# Substitutions in a nanobody modelled against a nucleotidyltransferase

The target is a nucleotidyltransferase from unclassified Chloroflexota.

Target sequence: MKKEKIAESNLSLVQKFKQRLSAITGDVQIILFGSTARGDATEGSDIDICIIVPNLDRNIRDIILEIAWELSFEGGRVIAPVIVERKEIETGLLRFSPFFQTVTKEGIRV

Starting nanobody (both chains are numbered sequentially): QVQLQESGGGLVQPGGSLRLSCAASGTTLRYYPFGWYRQAPGKERELVASISARSRTKYAESVEGRFTISRDNVKNTLYLQMNSLKPEDTAMYYCRDFRSGSWGQGTQVTVSS

Computed backbone of the complex, before any changes:
Amino acid sequence: MKKEKIAESNLSLVQKFKQRLSAITGDVQIILFGSTARGDATEGSDIDICIIVPNLDRNIRDIILEIAWELSFEGGRVIAPVIVERKEIETGLLRFSPFFQTVTKEGIRV
Amino acid sequence: QVQLQESGGGLVQPGGSLRLSCAASGTTLRYYPFGWYRQAPGKERELVASISARSRTKYAESVEGRFTISRDNVKNTLYLQMNSLKPEDTAMYYCRDFRSGSWGQGTQVTVSS
Repeated sequence: MKKEKIAESNLSLVQKFKQRLSAITGDVQIILFGSTARGDATEGSDIDICIIVPNLDRNIRDIILEIAWELSFEGGRVIAPVIVERKEIETGLLRFSPFFQTVTKEGIRV
Repeated sequence: QVQLQESGGGLVQPGGSLRLSCAASGTTLRYYPFGWYRQAPGKERELVASISARSRTKYAESVEGRFTISRDNVKNTLYLQMNSLKPEDTAMYYCRDFRSGSWGQGTQVTVSS
């Protein structure tokens, strides 16, 4: 499969993820990062997404992981969510982490 | 660092049973989804069974009703119980941590008379 088709397929799957999550909870931001965002994903690559929620608790974390699991099964690719609370980025130390610097530099808002 | 070690494969007659194990370190089975894949010679790896963080399970149609995925959170070990084995189940079996994308080295299952 050409890299362009892989990136389009991966983005389409992430858009389905956003649609399902938005039906359950609003006010979430999803940023695609990693190899898909850089344009070098292969058929074996995971789909890395950063999910920014206003309030993180066990219920919302479990919902996100379940949707990712279901869509990974349907799409034949693993969706790998990293879940962060909005205030950790806005006022916390996470905004300075190598992880968040990567997401900010190469990420694509979905 | 995530490390996954499969074991439990072997040679078995059609209709037989095997239980595969995947010992994990550097990750936590309790909190993350995991899956079993298999790869027959000349074919791509295919997802056979998966278990979500909330212990929901899904199976490929070809193994549903015969295979059972489970985990032991104390031992941090993933299992695949394979019953009613068929020659078509012959493959190298791998576990995968869906959070990290890490694979094990695999364990061979051979079903032949």

All structures and effects described here are predictions from modelling, and none has been checked by experiment.

## Arg56 to Lys and Tyr59 to His

The first variant changed Arg56 to Lys and Tyr59 to His in CDR2 of the starting nanobody, which had no reliable placement on the target. The calculation disfavored the pair. The variant could not be placed either, so no contacts explained the difference, and the starting design remained the parent sequence.

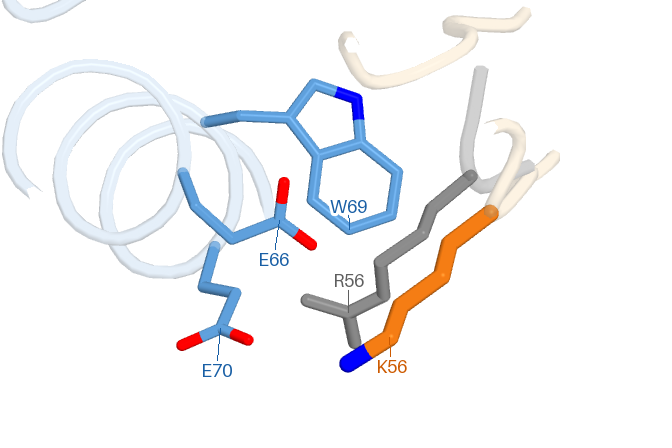
Nanobody Arg56 to Lys beside target Glu66, Trp69 and Glu70, with the old side chain in gray, the new in orange and target residues in blue. Throughout, dashed lines are the polar contacts of just the one model drawn; only those that persist from model to model count as bonds in the text.

## Phe98 to Trp, Arg99 to Asn and Gly101 to Leu

In CDR3, still without defined contacts, Phe98 was changed to Trp, Arg99 to Asn and Gly101 to Leu. This variant was strongly favored and became the parent sequence.

A credible complex emerged. Nanobody Trp98 lay against target Trp69, Ser72 and Val78, Leu101 met target Asp46 and Val78, and Asn99 found no consistent partner. Added nonpolar surface probably anchored the loop, although no single substitution could be credited.

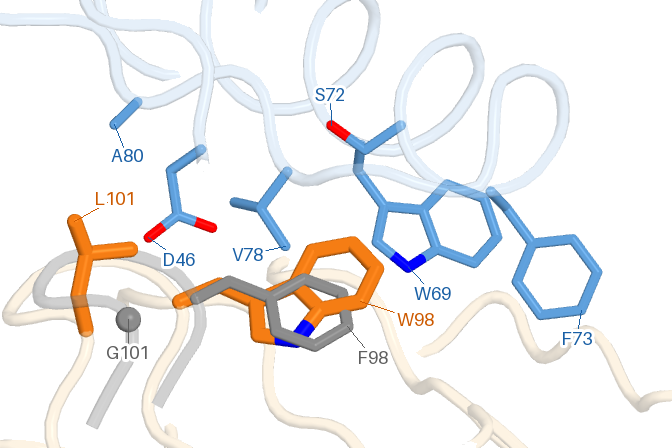
Nanobody Phe98 to Trp and Gly101 to Leu, with target Asp46, Trp69, Ser72 and Val78.

## Ile51 to Thr and Arg96 to Ser

Ile51 in CDR2, which grazed target Trp69, became Thr, while Arg96 in CDR3, salt-bridged to target Asp46, became Ser. The calculation heavily disfavored the combination, and it was dropped.

The binding mode became uncertain. Serine has neither the charge nor the reach to replace arginine opposite a carboxylate, but a polar residue at position 51 may also have unsettled the nanobody.

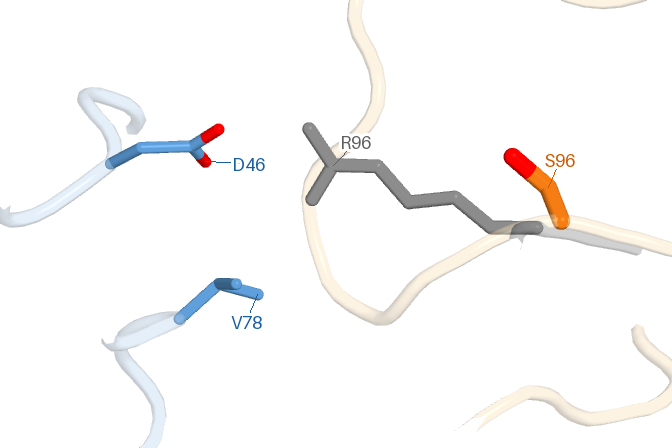
Nanobody Arg96 to Ser, with target Asp46 and Val78.

## Pro33 to Ser

Pro33 in CDR1 rested against target Trp69 and was replaced by Ser. The substitution was favored and carried forward.

Serine kept that contact, while nanobody Arg54 lost a backbone hydrogen bond to target Glu66. The contacts did not account for the gain. Removing the proline ring may have let the backbone settle more comfortably.

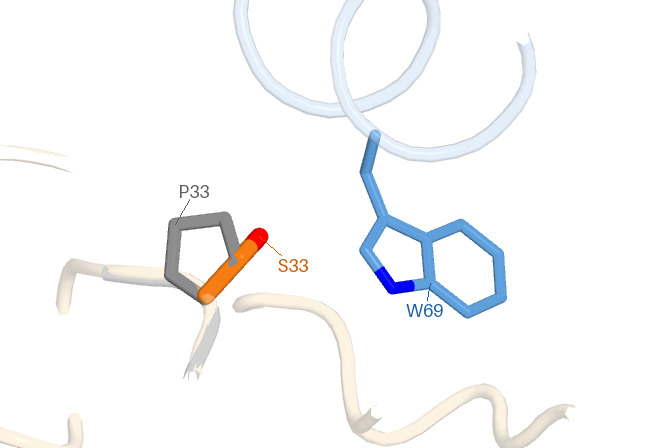
Nanobody Pro33 to Ser beside target Trp69.

## Arg56 to Val and Leu101 to Met

Nanobody Arg56, changed here to Val, had formed salt bridges with target Glu66 and Glu70 and lain against Trp69. Leu101, changed to Met, had fitted against target Asp46, Val78 and Ala80. Together they were strongly disfavored, and the parent sequence stood.

No dependable complex was predicted. Valine cannot pair with the glutamates, and flexible methionine may fill the leucine site less well. Either could have contributed.

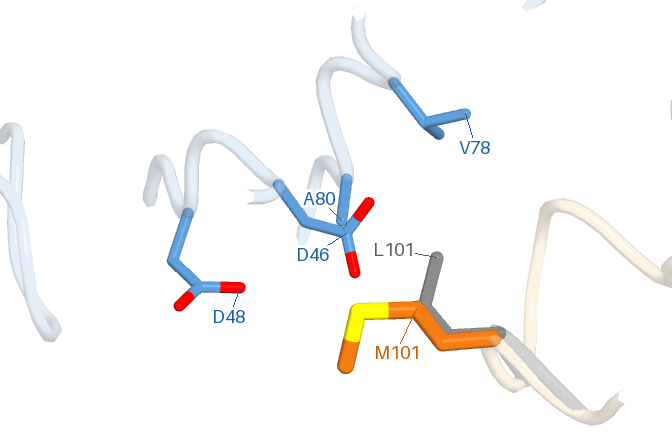
Nanobody Leu101 to Met, overlaid on the earlier design's pose, with target Asp46, Val78 and Ala80.

## Tyr31 to Trp

Tyr31 in CDR1, only lightly in contact with target Arg58 and Leu65, was enlarged to Trp. The calculation showed no real preference, so Tyr stayed. The indole made no lasting contact, suggesting that extra aromatic surface had little to cover at this edge.

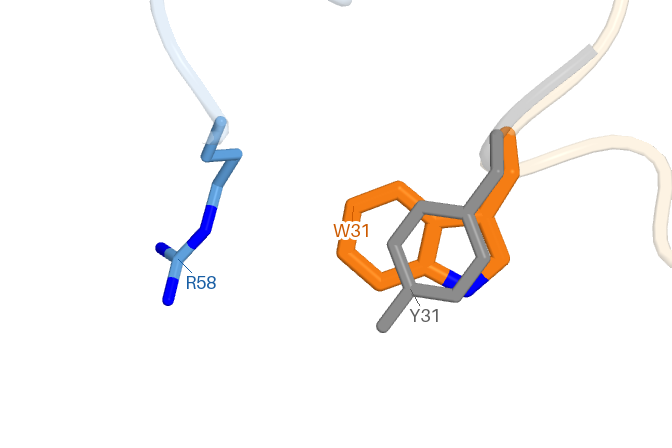
Nanobody Tyr31 to Trp near target Arg58.

## Ser52 to Ala, Arg56 to Leu and Tyr59 to Asp

This CDR2 variant combined Ser52 to Ala, Arg56 to Leu and Tyr59 to Asp. Ser52 had hydrogen-bonded to target Glu66, Arg56 had paired with Glu66 and Glu70, and Tyr59 had brushed Phe73. It was disfavored by a wide margin and discarded.

Nanobody Ala52 and Leu56 still lay on target Trp69, like their predecessors, but the polar links were gone, and Asp59 remained marginal. A new salt bridge from nanobody Arg54 to target Glu66 did not compensate. Nonpolar contact alone seemed a poor match for this acidic stretch of helix.

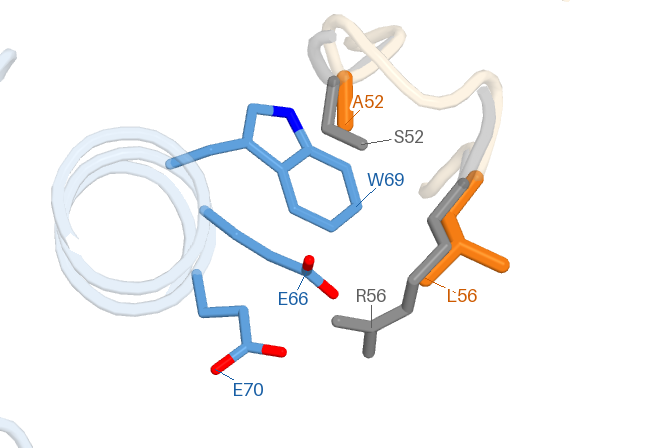
Nanobody Arg56 to Leu and Ser52 to Ala, with target Glu66, Trp69 and Glu70.

## Arg54 to Lys

In CDR2, Arg54 leaned on target Glu66 and was exchanged for Lys. The outcome was essentially neutral, and Arg was retained.

Lysine added a salt bridge to target Asp62 and a backbone hydrogen bond to Glu66. These brought no evident benefit, perhaps because an exposed ion pair barely repays the cost of shedding water and ordering a flexible side chain.

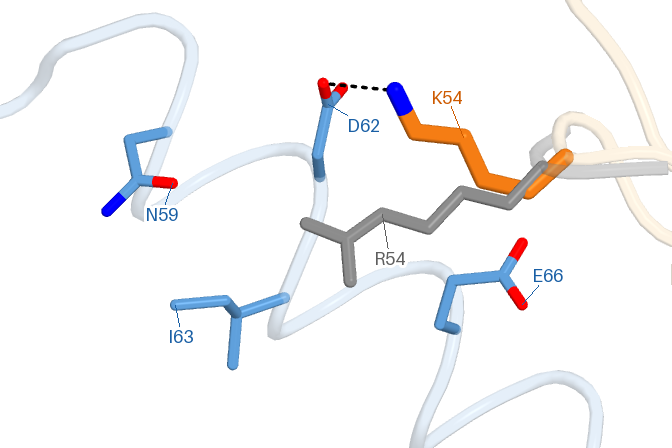
Nanobody Arg54 to Lys, with target Asp62 and Glu66.

## Ser33 to Asn, Arg54 to His and Arg56 to Ser

Nanobody Ser33, against target Trp69, became Asn. Arg54, against target Glu66, became His, and Arg56, paired with Glu66 and Glu70, became Ser. The calculation disfavored this variant, leaving the parent sequence unchanged.

Nanobody Asn33 hydrogen-bonded to the backbone of target Leu65, His54 lay against target Asp62, and Ser56 hydrogen-bonded to target Glu66. Neutral hydrogen bonds may have been an inadequate replacement for the arginine salt bridges, though the larger residue at position 33 could also have cost something.

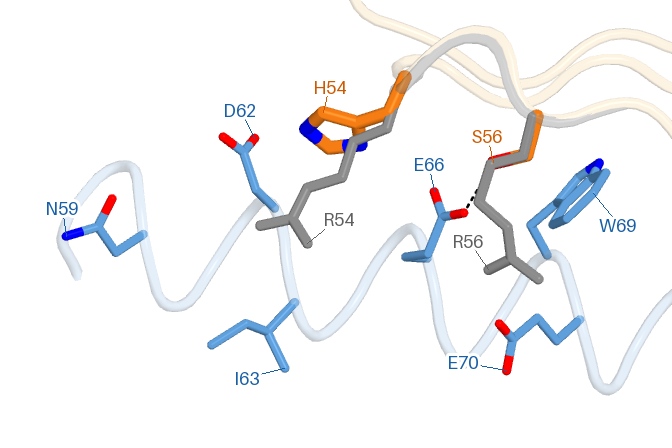
Nanobody Arg56 to Ser and Arg54 to His, with target Asp62, Glu66, Trp69 and Glu70.

## Ser52 to Leu, Ala53 to Met and Leu101 to Gly

The nanobody substitutions were Ser52 to Leu, Ala53 to Met and Leu101 to Gly. Ser52 had engaged target Glu66 and Trp69, Ala53 had just reached Glu66, and Leu101 had covered Asp46, Val78 and Ala80. Strongly disfavored, the variant was set aside.

Its position on the target was unresolved. Bulky side chains may have crowded CDR2 against the helix, while glycine removed a nonpolar anchor from CDR3.

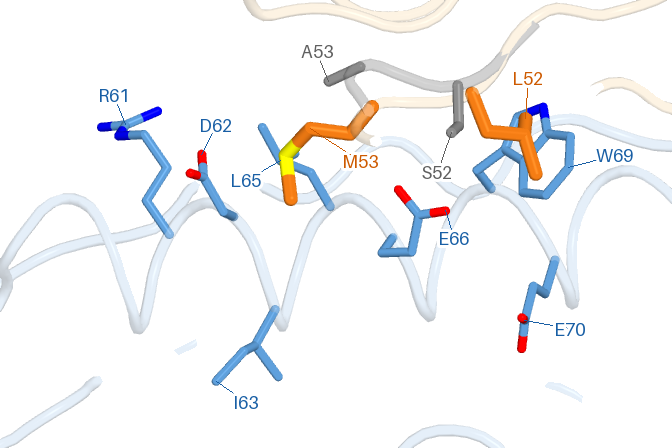
Nanobody Ser52 to Leu and Ala53 to Met, overlaid on the earlier design's pose, with target Leu65, Glu66 and Trp69.

## Tyr32 to Phe

Tyr32 in CDR1, which skimmed target Leu65, was changed to Phe. The calculation was indifferent, and the parent sequence was kept. Phenylalanine had no persistent partner, so the tyrosine hydroxyl and its faint contact apparently mattered little.

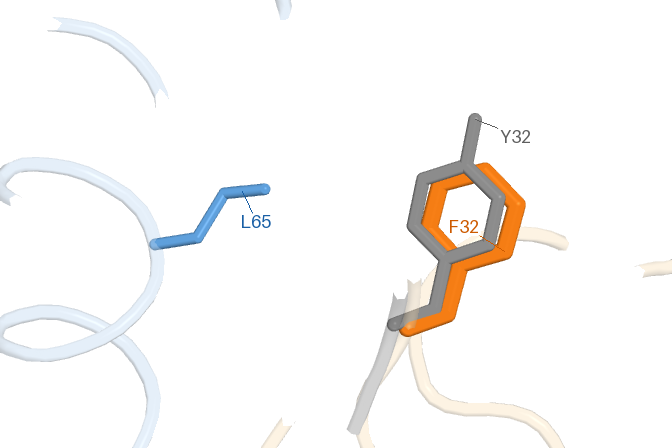
Nanobody Tyr32 to Phe near target Leu65.

## Tyr32 to Asn and Ala53 to Pro

Nanobody Tyr32 was next changed to Asn, together with Ala53 to Pro. The old residues had made only glancing contacts, with target Leu65 and Glu66 respectively. The pair was favored and entered the parent sequence.

Asn32 hydrogen-bonded to target Arg61, and Pro53 settled against target Leu65. Nanobody Lys58 gained a salt bridge to target Glu70, and Arg54 regained its backbone hydrogen bond to target Glu66, although Arg56 lost its packing against target Glu70. An amide suits an arginine partner, and proline offers a compact nonpolar surface while stiffening a loop. Their separate contributions were not established.

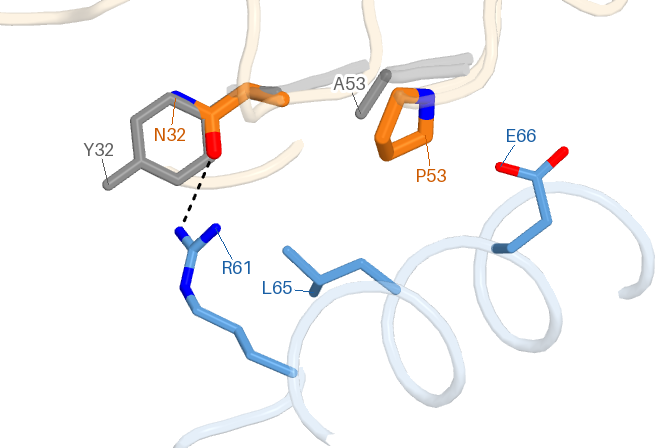
Nanobody Ala53 to Pro and Tyr32 to Asn, with target Arg61, Leu65 and Glu66.

## Tyr31 to Lys and Lys58 to Ser

Nanobody Tyr31, now joined to target Arg61 by a backbone hydrogen bond, became Lys. Lys58 in CDR2, which lay across target Trp69 and Phe73 and paired with Glu70, became Ser. The calculation came out heavily against this variant, and it was not kept.

No convincing docking remained. Serine offers neither lysine's long aliphatic stem nor its charge, and Lys31 may have been repelled by target Arg58 and Arg61.

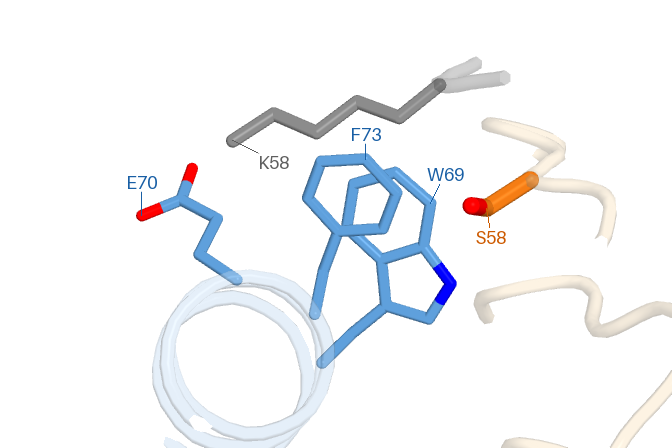
Nanobody Lys58 to Ser, with target Trp69, Glu70 and Phe73.

## Thr57 to Trp and Trp98 to Ile

Thr57 in CDR2, at the fringe of target Trp69, was changed to Trp. Trp98 in CDR3, seated against target Trp69, Ser72 and Val78, was changed to Ile. The combination was strongly disfavored and abandoned.

Trp57 stayed peripheral, and Ile98 only grazed target Val78, Ile79 and Ala80. Nanobody Ser33, Lys58 and Leu101 lost contacts with target Trp69, Glu70 and Asp46, respectively. New contacts, including one from framework Leu47 to target Val78, did not make up for this. Isoleucine was probably too small to replace the indole, though Trp57 may have shared the blame.

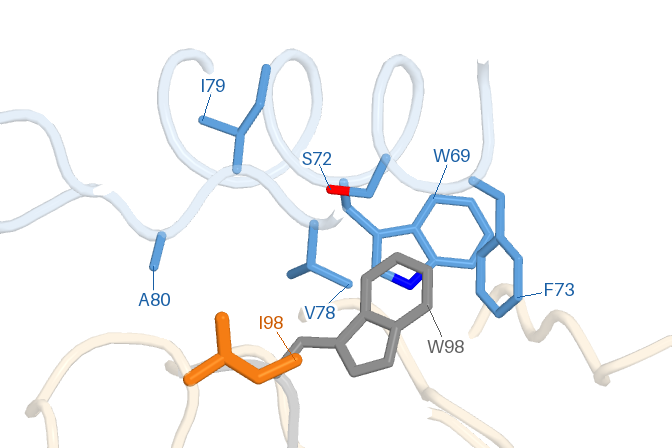
Nanobody Trp98 to Ile, with target Trp69, Ser72, Val78, Ile79 and Ala80.

## Ser33 to Thr

Nanobody Ser33, lying against target Trp69, was replaced by Thr. The calculation disfavored the added methyl group, so Ser was retained.

Threonine still touched target Trp69, but nanobody Leu101 lost contact with target Val78. Branching at a snug position may have shifted the nanobody enough to loosen CDR3.

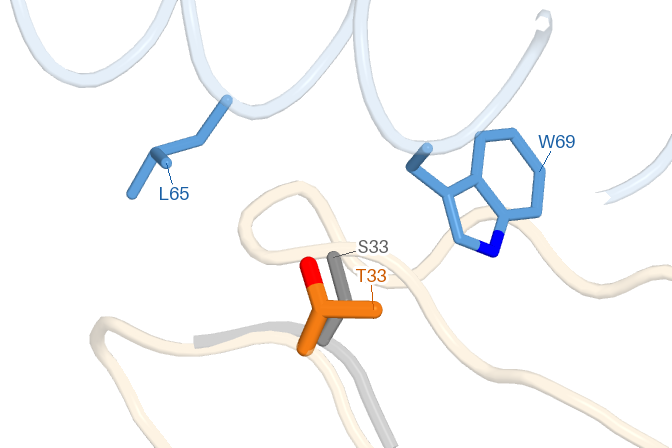
Nanobody Ser33 to Thr, with target Leu65 and Trp69.

## Lys58 to Pro and Leu101 to Glu

This variant changed nanobody Lys58 to Pro and Leu101 to Glu. The lysine had engaged target Trp69, Glu70 and Phe73, and the leucine target Asp46, Val78 and Ala80. It was sharply disfavored and went no further.

The model no longer gave a trustworthy arrangement. Proline removed a positive charge and could have distorted the backbone, while glutamate would bring negative charge to a partly nonpolar site beside target Asp46 and Asp48.

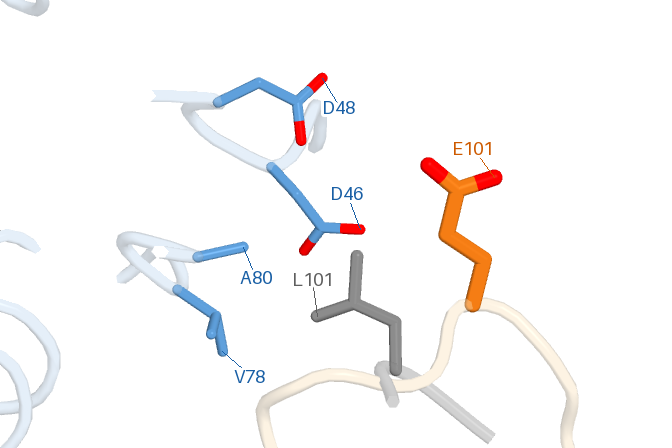
Nanobody Leu101 to Glu, overlaid on the earlier design's pose, with target Asp46, Asp48, Val78 and Ala80.

## Ser33 to Gly and Ile51 to Asp

Nanobody Ser33, against target Trp69, became Gly, and Ile51, which scarcely reached the same ring, became Asp. The calculation strongly disfavored the pair, and the parent sequence was preserved.

The complex lost definition. Glycine may have loosened CDR1, and this isoleucine usually points into a nanobody's core, where a charge would be costly. That reading also fitted the earlier Thr51 variant, although position 51 was never changed alone.

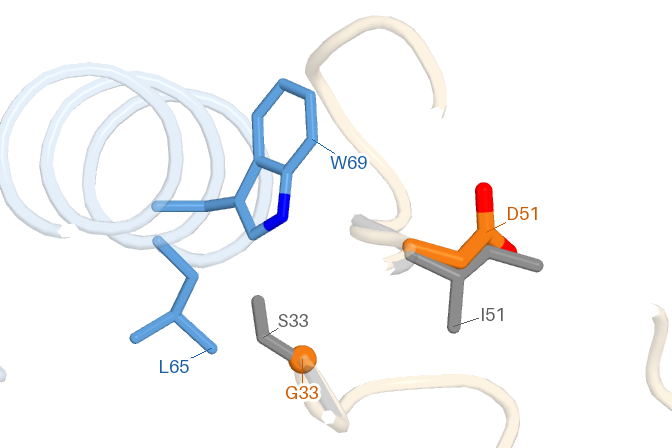
Nanobody Ser33 to Gly and Ile51 to Asp, overlaid on the earlier design's pose, with target Leu65 and Trp69.

## Tyr31 to Leu

Nanobody Tyr31, with its backbone hydrogen bond to target Arg61, was changed to Leu. The substitution was neither favored nor disfavored, and Tyr stayed. Leucine preserved the bond, consistent with a contact that needs no particular side chain.

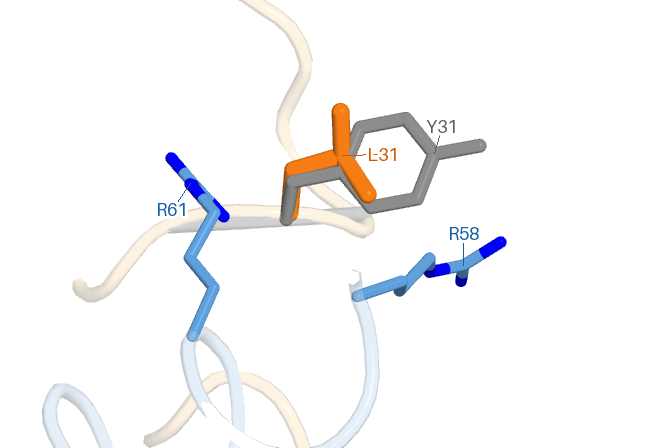
Nanobody Tyr31 to Leu, with target Arg58 and Arg61.

## The resulting design and the target's preferences

The best design carried Tyr32 to Asn, Pro33 to Ser, Ala53 to Pro, Phe98 to Trp, Arg99 to Asn and Gly101 to Leu. The calculation favored it strongly over the start and modelled its interface with confidence.

Final sequence: QVQLQESGGGLVQPGGSLRLSCAASGTTLRYNSFGWYRQAPGKERELVASISPRSRTKYAESVEGRFTISRDNVKNTLYLQMNSLKPEDTAMYYCRDWNSLSWGQGTQVTVSS

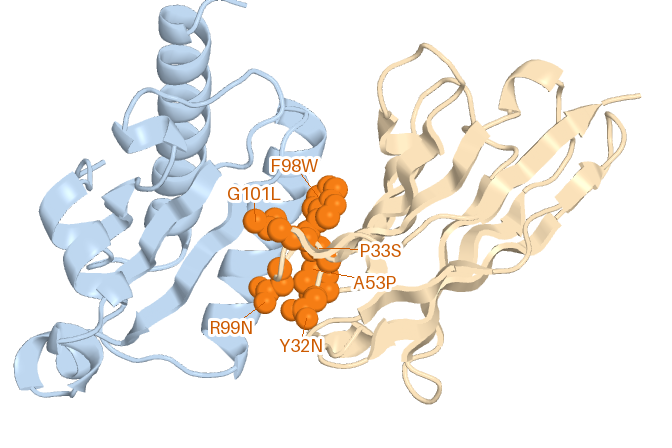
The final complex, with the target in pale blue, the nanobody in pale orange and side chains that differ from the start as orange spheres.

The predictions favored a binder that surrounded target Trp69 and covered the neighboring nonpolar surface. In CDR3, that meant a broad aromatic at position 98 and leucine at 101, over target Val78 and Ala80. Nanobody Leu47 and Ser50 covered target Phe73, with Ser50 also hydrogen-bonding to Trp69, but neither position was varied.

Around this patch, the models favored long, positive side chains: nanobody Arg56 for target Glu66 and Glu70, Lys58 for target Glu70, and Arg96 for target Asp46. Compact residues suited the close approach to the helix, with nanobody Ser33 against target Trp69, Ser52 bonded to target Glu66, Pro53 on target Leu65 and Asn32 bonded to target Arg61. Trp or Leu at nanobody position 31, and Lys at 54, made little difference.

The calculations argued against removing the nanobody's salt bridges, shrinking Trp98, replacing Leu101, putting bulk at 52 and 53, making Ile51 polar or enlarging Ser33. Only the last was tested in isolation, so the other cautions rested on combined substitutions.